Scientist: The target is the S4 RNA-binding domain of tyrosine--tRNA ligase from Lactobacillus acidophilus.

Target sequence: KNIVDFLVDTKIEPSKRQAREDVKNGAIYVNGDREQSVDFEVDPSSAFDGKYVIIRKGKRKYTLVTI

Starting nanobody, numbered sequentially: EVQLVESGGGLVQPGGSLRLSCAASGRTDSMSIMAWFRQAPGQEREFVAGIIWRDGFTLYADSVRGRFTNSRDNSKNTLYLQMNSLRAEDTAVYYCAARIRQPGKNKKKPQFKLYWGQGTLVTVSS

Modelled complex:
Amino acid sequence: KNIVDFLVDTKIEPSKRQAREDVKNGAIYVNGDREQSVDFEVDPSSAFDGKYVIIRKGKRKYTLVTI
Amino acid sequence: EVQLVESGGGLVQPGGSLRLSCAASGRTDSMSIMAWFRQAPGQEREFVAGIIWRDGFTLYADSVRGRFTNSRDNSKNTLYLQMNSLRAEDTAVYYCAARIRQPGKNKKKPQFKLYWGQGTLVTVSS
Repeated sequence: KNIVDFLVDTKIEPSKRQAREDVKNGAIYVNGDREQSVDFEVDPSSAFDGKYVIIRKGKRKYTLVTI
Repeated sequence: EVQLVESGGGLVQPGGSLRLSCAASGRTDSMSIMAWFRQAPGQEREFVAGIIWRDGFTLYADSVRGRFTNSRDNSKNTLYLQMNSLRAEDTAVYYCAARIRQPGKNKKKPQFKLYWGQGTLVTVSS
């Protein structure tokens, strides 16, 4: 799943527009790594234990997502 | 390579406390995440608590929030799990896991390897 769709579907972002902007601006970290490509794919290889993704938005907002 | 060694498991009564430790050794200079997982008999392994190594931020599964505290000692590369107000449903084998960035030339696409400890049994029973 594309990172933008992932962020909206999990309600971490309120819209695709905001999600793209936050990714491009470097506010999104996937399992500790900053992701600035709006084409990044969230899949089992991106997941901790193939199942868990920790999303950081901004400085202090962390969300644990199970895929 | 990296080795993870858990300790601190045991038998405890409901309402009791235990403190688990996970010591990491080897090539740990690129630690990304350390975490605790648990697996009860007949169940899938589930996330319990994690720590983002760079900034020290901790996350918890809803089932343990408020009862368990994840912490670390950077100087010893050791992850701790303080488990309070234990319940029978906390009975499981607890695993330490580490997600470690691999050395590589492609800094835009870093590679990671996941390491697991052997597990330590926690039994909460009268």

Colleague: All structures and binding outcomes here are computed predictions, and none has been measured.

Scientist: How would the binder changes I33H+I52L+D55F+P110R affect the interaction?

Colleague: They likely wouldn't alter its strength. In CDR3, R110 forms salt bridges with target D33 and E35, where proline had no stable contact. In CDR2, F55 gives up the aspartate's salt bridge to target R56. The pose shifts, and these trades may cancel. The starting design remains the parent.

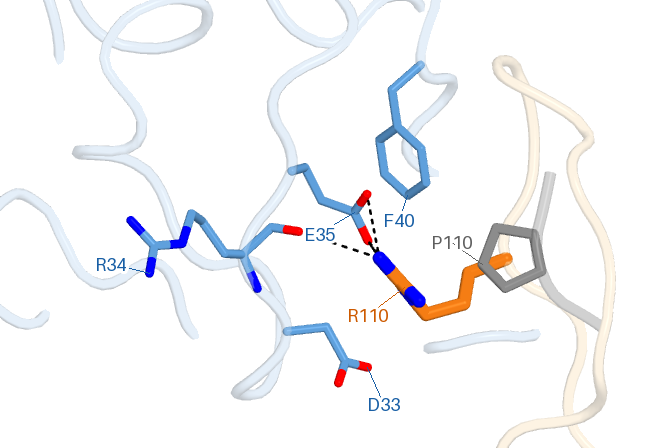
P110R near target D33, R34, E35 and F40, with the old binder overlaid on the new pose, the old side chain gray, the new one orange and target residues blue. The close-ups each come from a single predicted structure, whose polar contacts are dashed; the text follows the consensus of the predictions, so the two can differ.

Scientist: Is S32T+I52L+D55E+L59E predicted to be the better binder?

Colleague: No, predicted worse. The candidate has no reliable pose, so its contacts can't be read. Binder L59 rests against target I54 in the parent, and a charge beside that hydrophobic residue could be costly, but no change is isolated.

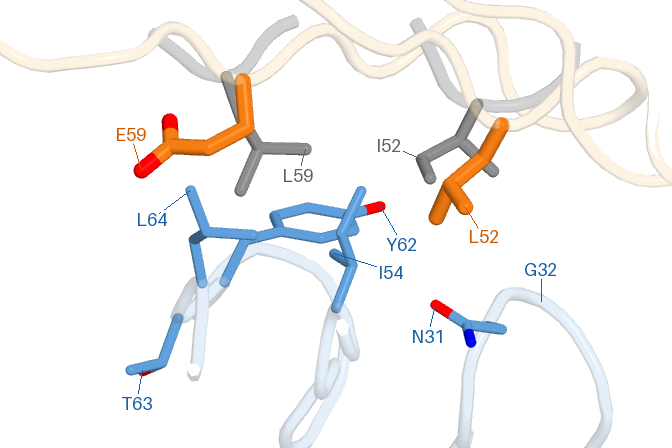
I52L and L59E with target I54, Y62, T63 and L64.

Scientist: Does binding get worse or better with A35V+D55E+F57V+F112N?

Colleague: Most likely neither. Binder V35 still meets target F48, V57 still meets target Y62, and E55 keeps the salt bridge to target R56. N112 replaces a ring's contact with target D33 by a hydrogen bond. Largely the same partners stay engaged.

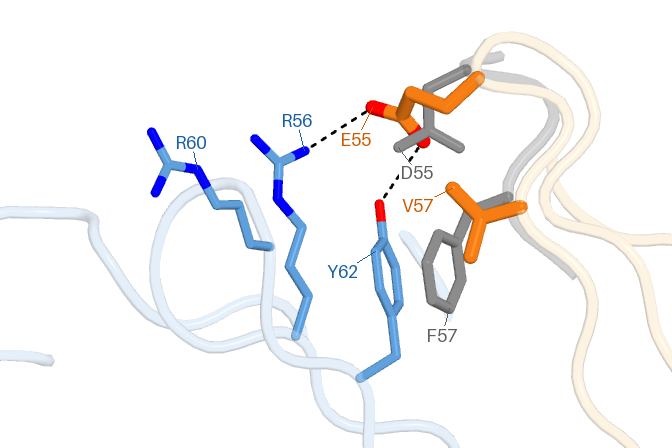
D55E and F57V with target R56, R60 and Y62.

Scientist: Is L114V likely to make the binder stickier?

Colleague: No, likely unchanged. The shorter CDR3 side chain keeps target F48 but lets go of target D49, and binder R101 loses its salt bridge to target D33. Neither contact appears essential here.

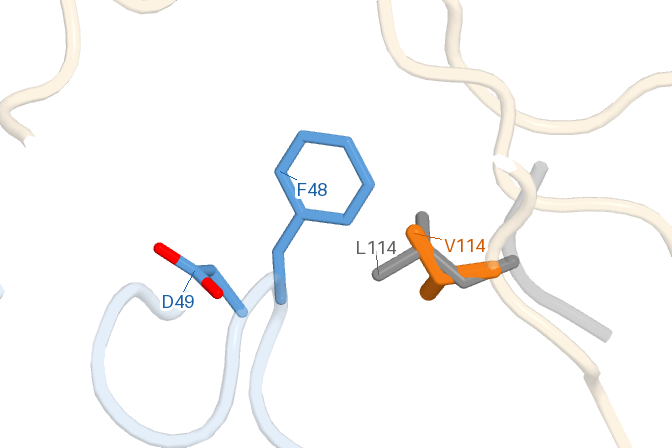
L114V with target F48 and D49.

Scientist: Gain, loss or no change from L114R?

Colleague: No change is predicted. Arginine trades leucine's contact with target F48 for a salt bridge to target D49. Meanwhile R45, in the binder's framework, loses its own bridge to that aspartate, so one pairing may simply replace another.

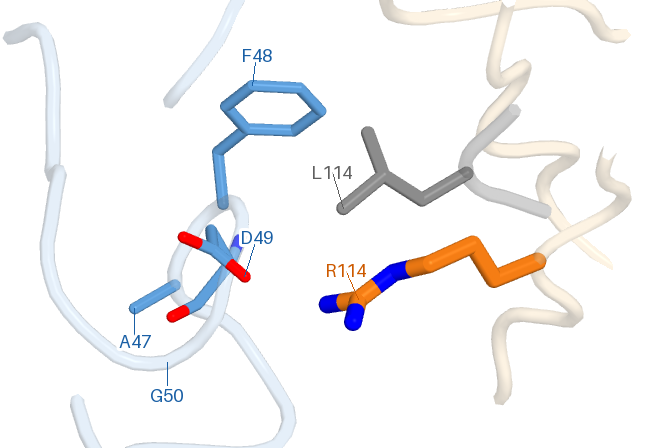
L114R with target A47, F48, D49 and G50.

Scientist: What would F112Y do to the interaction?

Colleague: It is predicted to strengthen it, and this candidate becomes the parent. The CDR3 phenylalanine only leaned on target D33, whereas tyrosine hydrogen-bonds to it. A ring with a hydroxyl plausibly suits this polar edge. The bond may not be the whole reason, since N112 also made one and other contacts rearrange: binder F47 gains target F48, and binder F57 gains target I54.

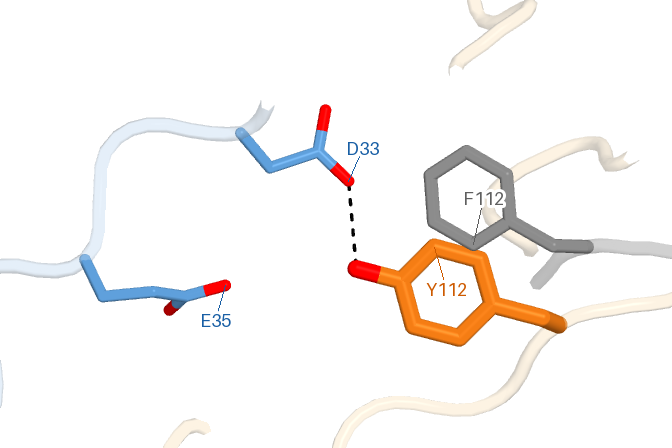
F112Y with target D33 and E35.

Scientist: Is L114T predicted to improve on that parent?

Colleague: No, predicted worse. Threonine touches target F48, where leucine now has no stable contact, so the local picture doesn't explain it. The cost may lie elsewhere: binder F47 and F57 lose their new contacts, and binder K109 loses a salt bridge to target E41.

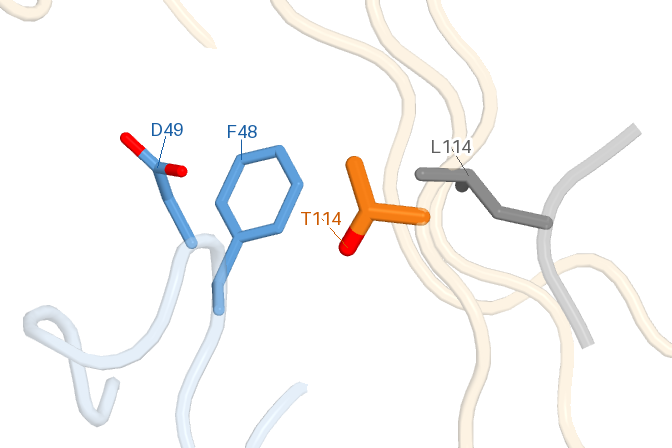
L114T with target F48 and D49.

Scientist: Does S32L+R99K make binding worse or better?

Colleague: Worse, most likely. In CDR3, K99 keeps arginine's contact with target F48 and its hydrogen bond to the target S46 backbone, adding one to A47. In CDR1, L32 puts a hydrocarbon against charged target D33, which serine only grazed. That may be a poor match, though either change could be responsible.

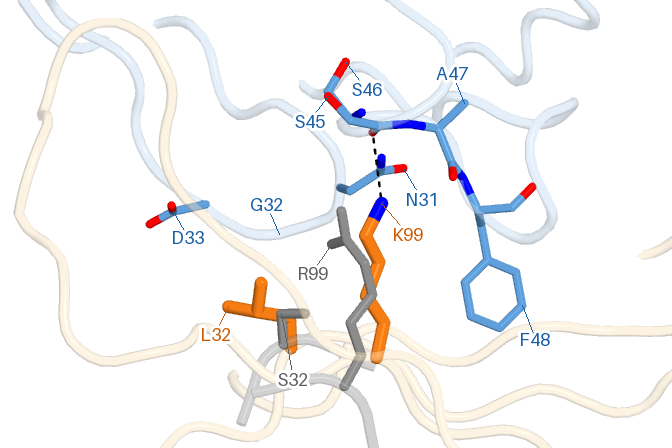
R99K and S32L with target N31, D33, S46, A47 and F48.

Scientist: Would R99W+K108Y make it stickier?

Colleague: No, likely less sticky. W99 lies across target S46, A47 and F48 but gives up arginine's hydrogen bond. Y108, also in CDR3, keeps the backbone hydrogen bond with target E41 while losing lysine's salt bridge to it. The two effects can't be separated.

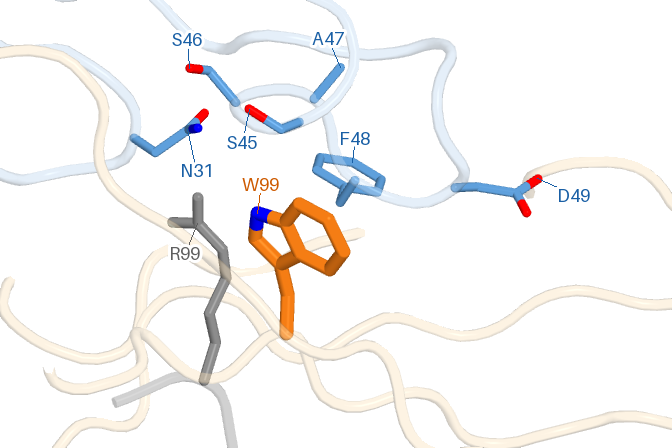
R99W with target N31, S46, A47 and F48.

Scientist: Is S32R a gain, a loss or no change?

Colleague: No change is expected. Arginine makes a salt bridge with target D33 that serine couldn't, but binder R101 loses its bridge to target E35. Exposed charge pairs compete with water and often add little.

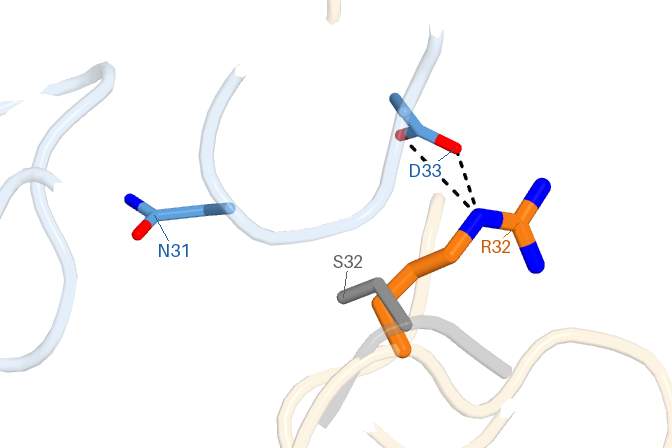
S32R with target N31 and D33.

Scientist: How would L59M+Y112F alter the interaction?

Colleague: They would probably weaken it. In CDR2, M59 keeps leucine's contacts with target I54 and L64 and extends to Y62 and T63, in a shifted pose. F112 loses the hydrogen bond and hardly reaches target D33. That fits the earlier preference for tyrosine, though methionine may contribute.

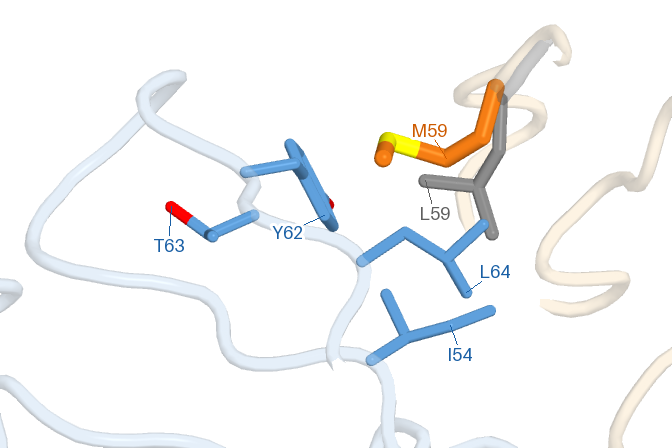
L59M with target I54, Y62, T63 and L64, the old binder overlaid on the new pose.

Scientist: Is D55S predicted to bind better?

Colleague: No, predicted worse. The binder's aspartate pairs with target R56 and hydrogen-bonds to target Y62, and the small, neutral serine does neither. I infer that an acid helps hold CDR2 in this pose. The comparable candidate with F55 also lacked those bonds, but it had a shifted pose and other changes.

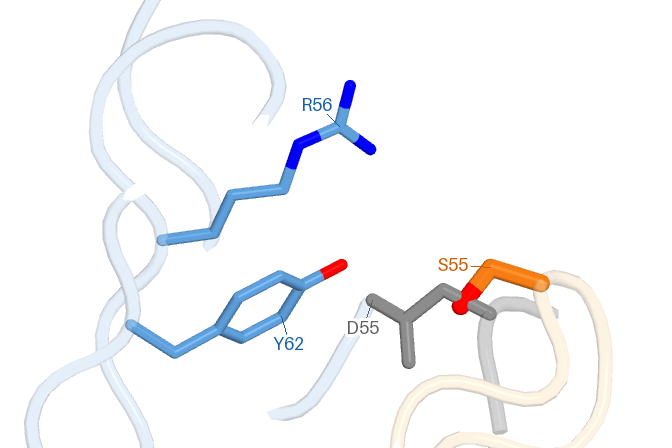
D55S with target R56 and Y62.

Scientist: Is binding worse or better with S32R+F57Y+R99F+L114T?

Colleague: Better, most likely, and the new parent carries all four. F99 exchanges arginine's hydrogen bond for broad contact with target N31, S46, A47 and F48. R32 pairs with target D33, and Y57 stays on target Y62. T114 touches target F48 and hydrogen-bonds to the backbone of D49. Alone, S32R was predicted neutral and L114T worse, so I suspect F99 or the combination, without proof.

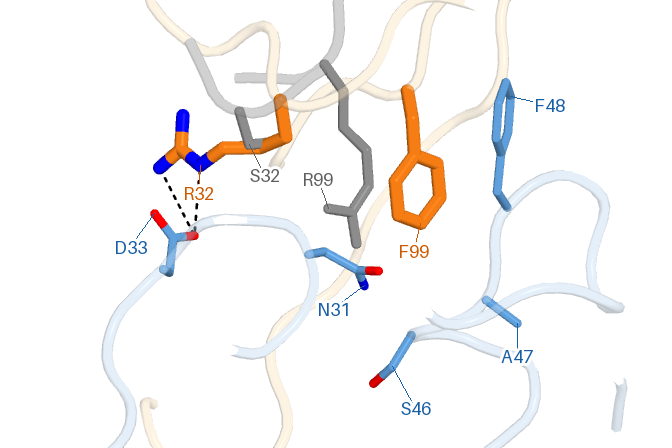
R99F and S32R with target N31, D33, S46, A47 and F48.

Scientist: Is S30R+I52V likely to make it stickier?

Colleague: Yes, likely stickier, and both changes join the parent. The contacts don't show why. Binder position 30 in CDR1 has no lasting target contact as serine or arginine, and V52 in CDR2 meets target I54 just as isoleucine did. Added positive charge near an acidic surface, or a subtly easier fit, are only guesses.

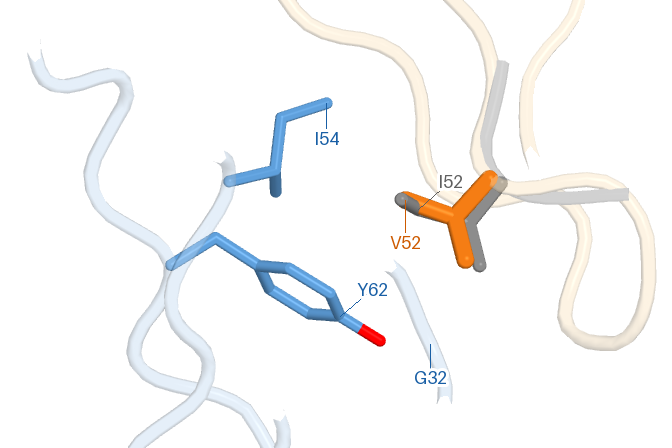
I52V with target G32, I54 and Y62.

Scientist: Gain, loss or no change with F99M?

Colleague: A predicted loss. Methionine still reaches target N31, A47 and F48 but no longer S46. This change comes alone, so it supports a role for the phenylalanine, whose flat, rigid ring probably covers this patch better than a flexible chain.

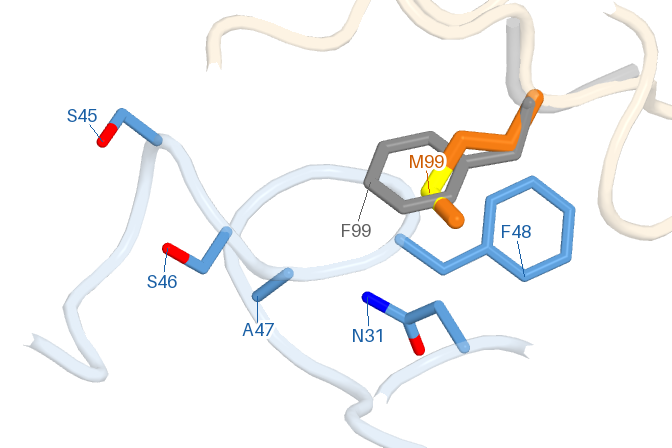
F99M with target N31, S46, A47 and F48.

Scientist: How would K108P+K109R+Q111V+T114D affect things?

Colleague: They likely wouldn't move binding. P108 loses the salt bridge to target D39 but keeps the backbone hydrogen bond with target E41. R109 retains the bridge to target D43, though not to E41, and position 111 still only brushes target S45. D114 keeps threonine's contacts despite the like charge of target D49. This stretch of CDR3 seems tolerant, perhaps because its backbone bonds survive.

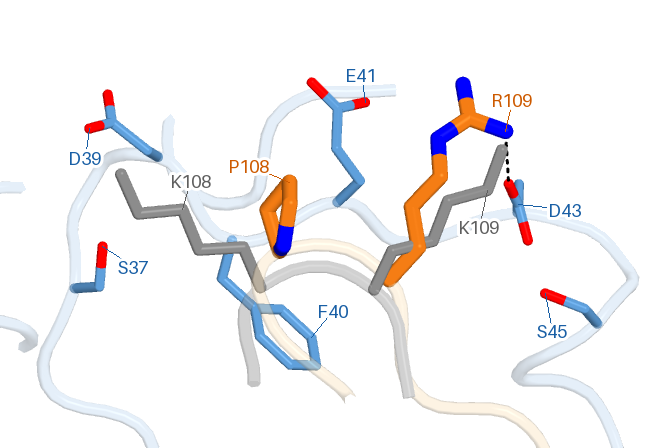
K108P and K109R with target D39, F40, E41 and D43.

Scientist: Is F99A+T114A predicted to be the better binder?

Colleague: No, predicted far worse. Both alanines still touch target F48, but A99 leaves target N31, S46 and A47, and A114 lacks the hydrogen bond to the target D49 backbone. Methyl groups presumably leave this patch underfilled. Binder Y112 regains its hydrogen bond to target D33, which doesn't make up for it.

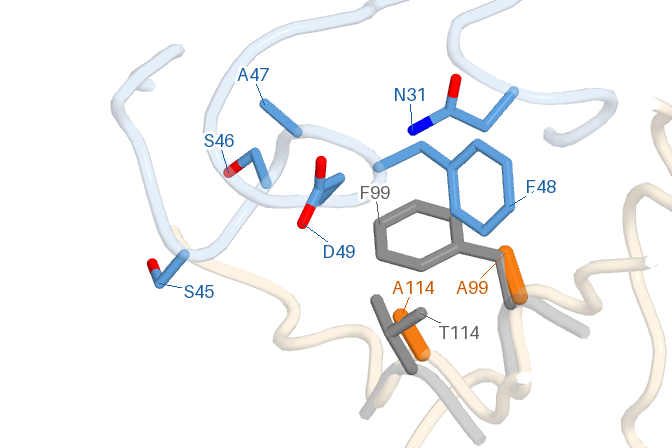
F99A and T114A with target N31, S46, A47, F48 and D49.

Scientist: Does D55T+Q111H+Y112L+T114D make binding worse or better?

Colleague: Worse, most likely. T55 keeps the hydrogen bond to target Y62 but loses the salt bridge to target R56, echoing D55S. H111 settles against target S45. L112 contacts target N31 and F48, where tyrosine lay on N31 and S46. D114 disengages, and binder A35 and A97 lose target F48. Several of these could contribute.

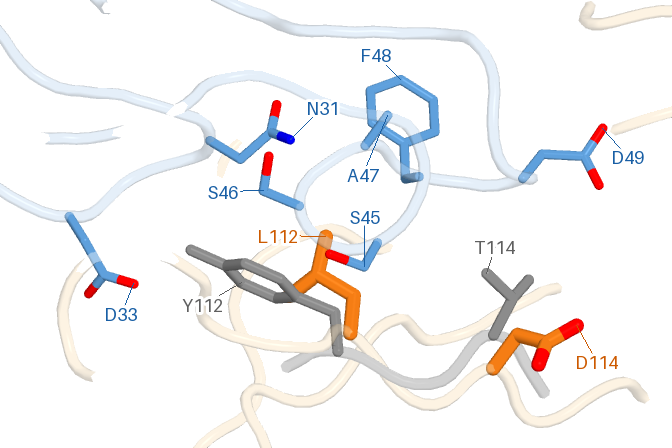
Y112L and T114D with target N31, S45, S46, F48 and D49.

Scientist: Would V52A+L59F+F99N+T114P make the binder stickier?

Colleague: No, likely much less sticky. A52 loses target I54, and F59 loses target L64. The small, polar N99 keeps only target F48, while P114 no longer hydrogen-bonds to the target D49 backbone. Packing thins around both CDR2 and CDR3, which probably explains the size of the drop, though no single change can be blamed.

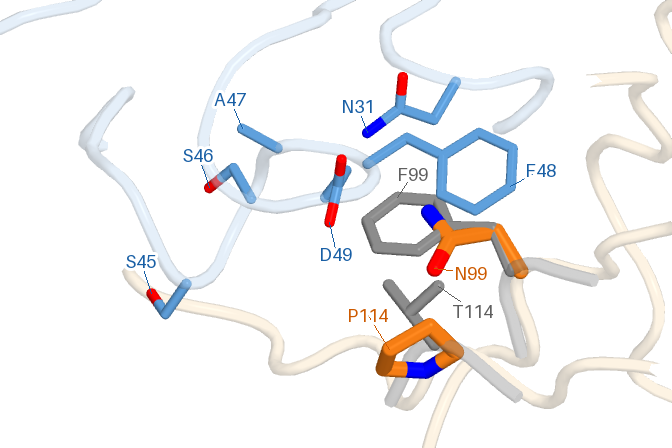
F99N and T114P with target N31, S46, A47, F48 and D49.

Scientist: Which design comes out best overall?

Colleague: The one carrying S30R+S32R+I52V+F57Y+R99F+F112Y+L114T. It is predicted to bind far better than the start, with moderate confidence in the modelled interface.

Its sequence is: EVQLVESGGGLVQPGGSLRLSCAASGRTDRMRIMAWFRQAPGQEREFVAGIVWRDGYTLYADSVRGRFTNSRDNSKNTLYLQMNSLRAEDTAVYYCAAFIRQPGKNKKKPQYKTYWGQGTLVTVSS

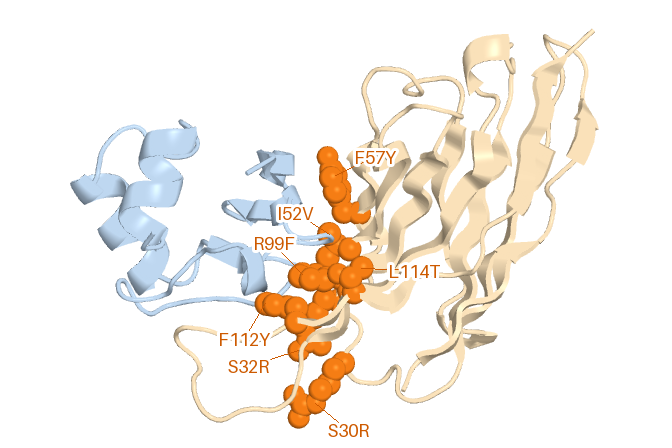
The whole final complex, with the target pale blue, the binder pale orange and side chains that differ from the start as orange spheres.

Scientist: What does this target want from a binder?

Colleague: The predictions favor close packing around target F48, supplied by binder I33, A35, F37, A97, F99 and T114. Phenylalanine is the best-supported choice at 99, where it also covers target N31, S46 and A47. Tyrosine is favored at 112, beside target N31 and S46. Position 114 depends on context, with threonine adding a hydrogen bond to the target D49 backbone alongside F99.

On the neighboring strands, target I54, Y62 and L64 are met by hydrophobic or aromatic side chains, here binder F47, V52, Y57 and L59. An acid at binder position 55 is favored for pairing with target R56. Binder R32, R101, K108 and K109 complement the target's acidic rim of D33, E35, D39, E41 and D43, although an extra salt bridge alone brings no reliable predicted gain.

The predictions argue against replacing F99 with flexible or small residues, dropping the hydroxyl at 112, or putting a small neutral residue at 55. More tentatively, since those changes came in groups, avoid alanine at 52 and a negative charge at 59.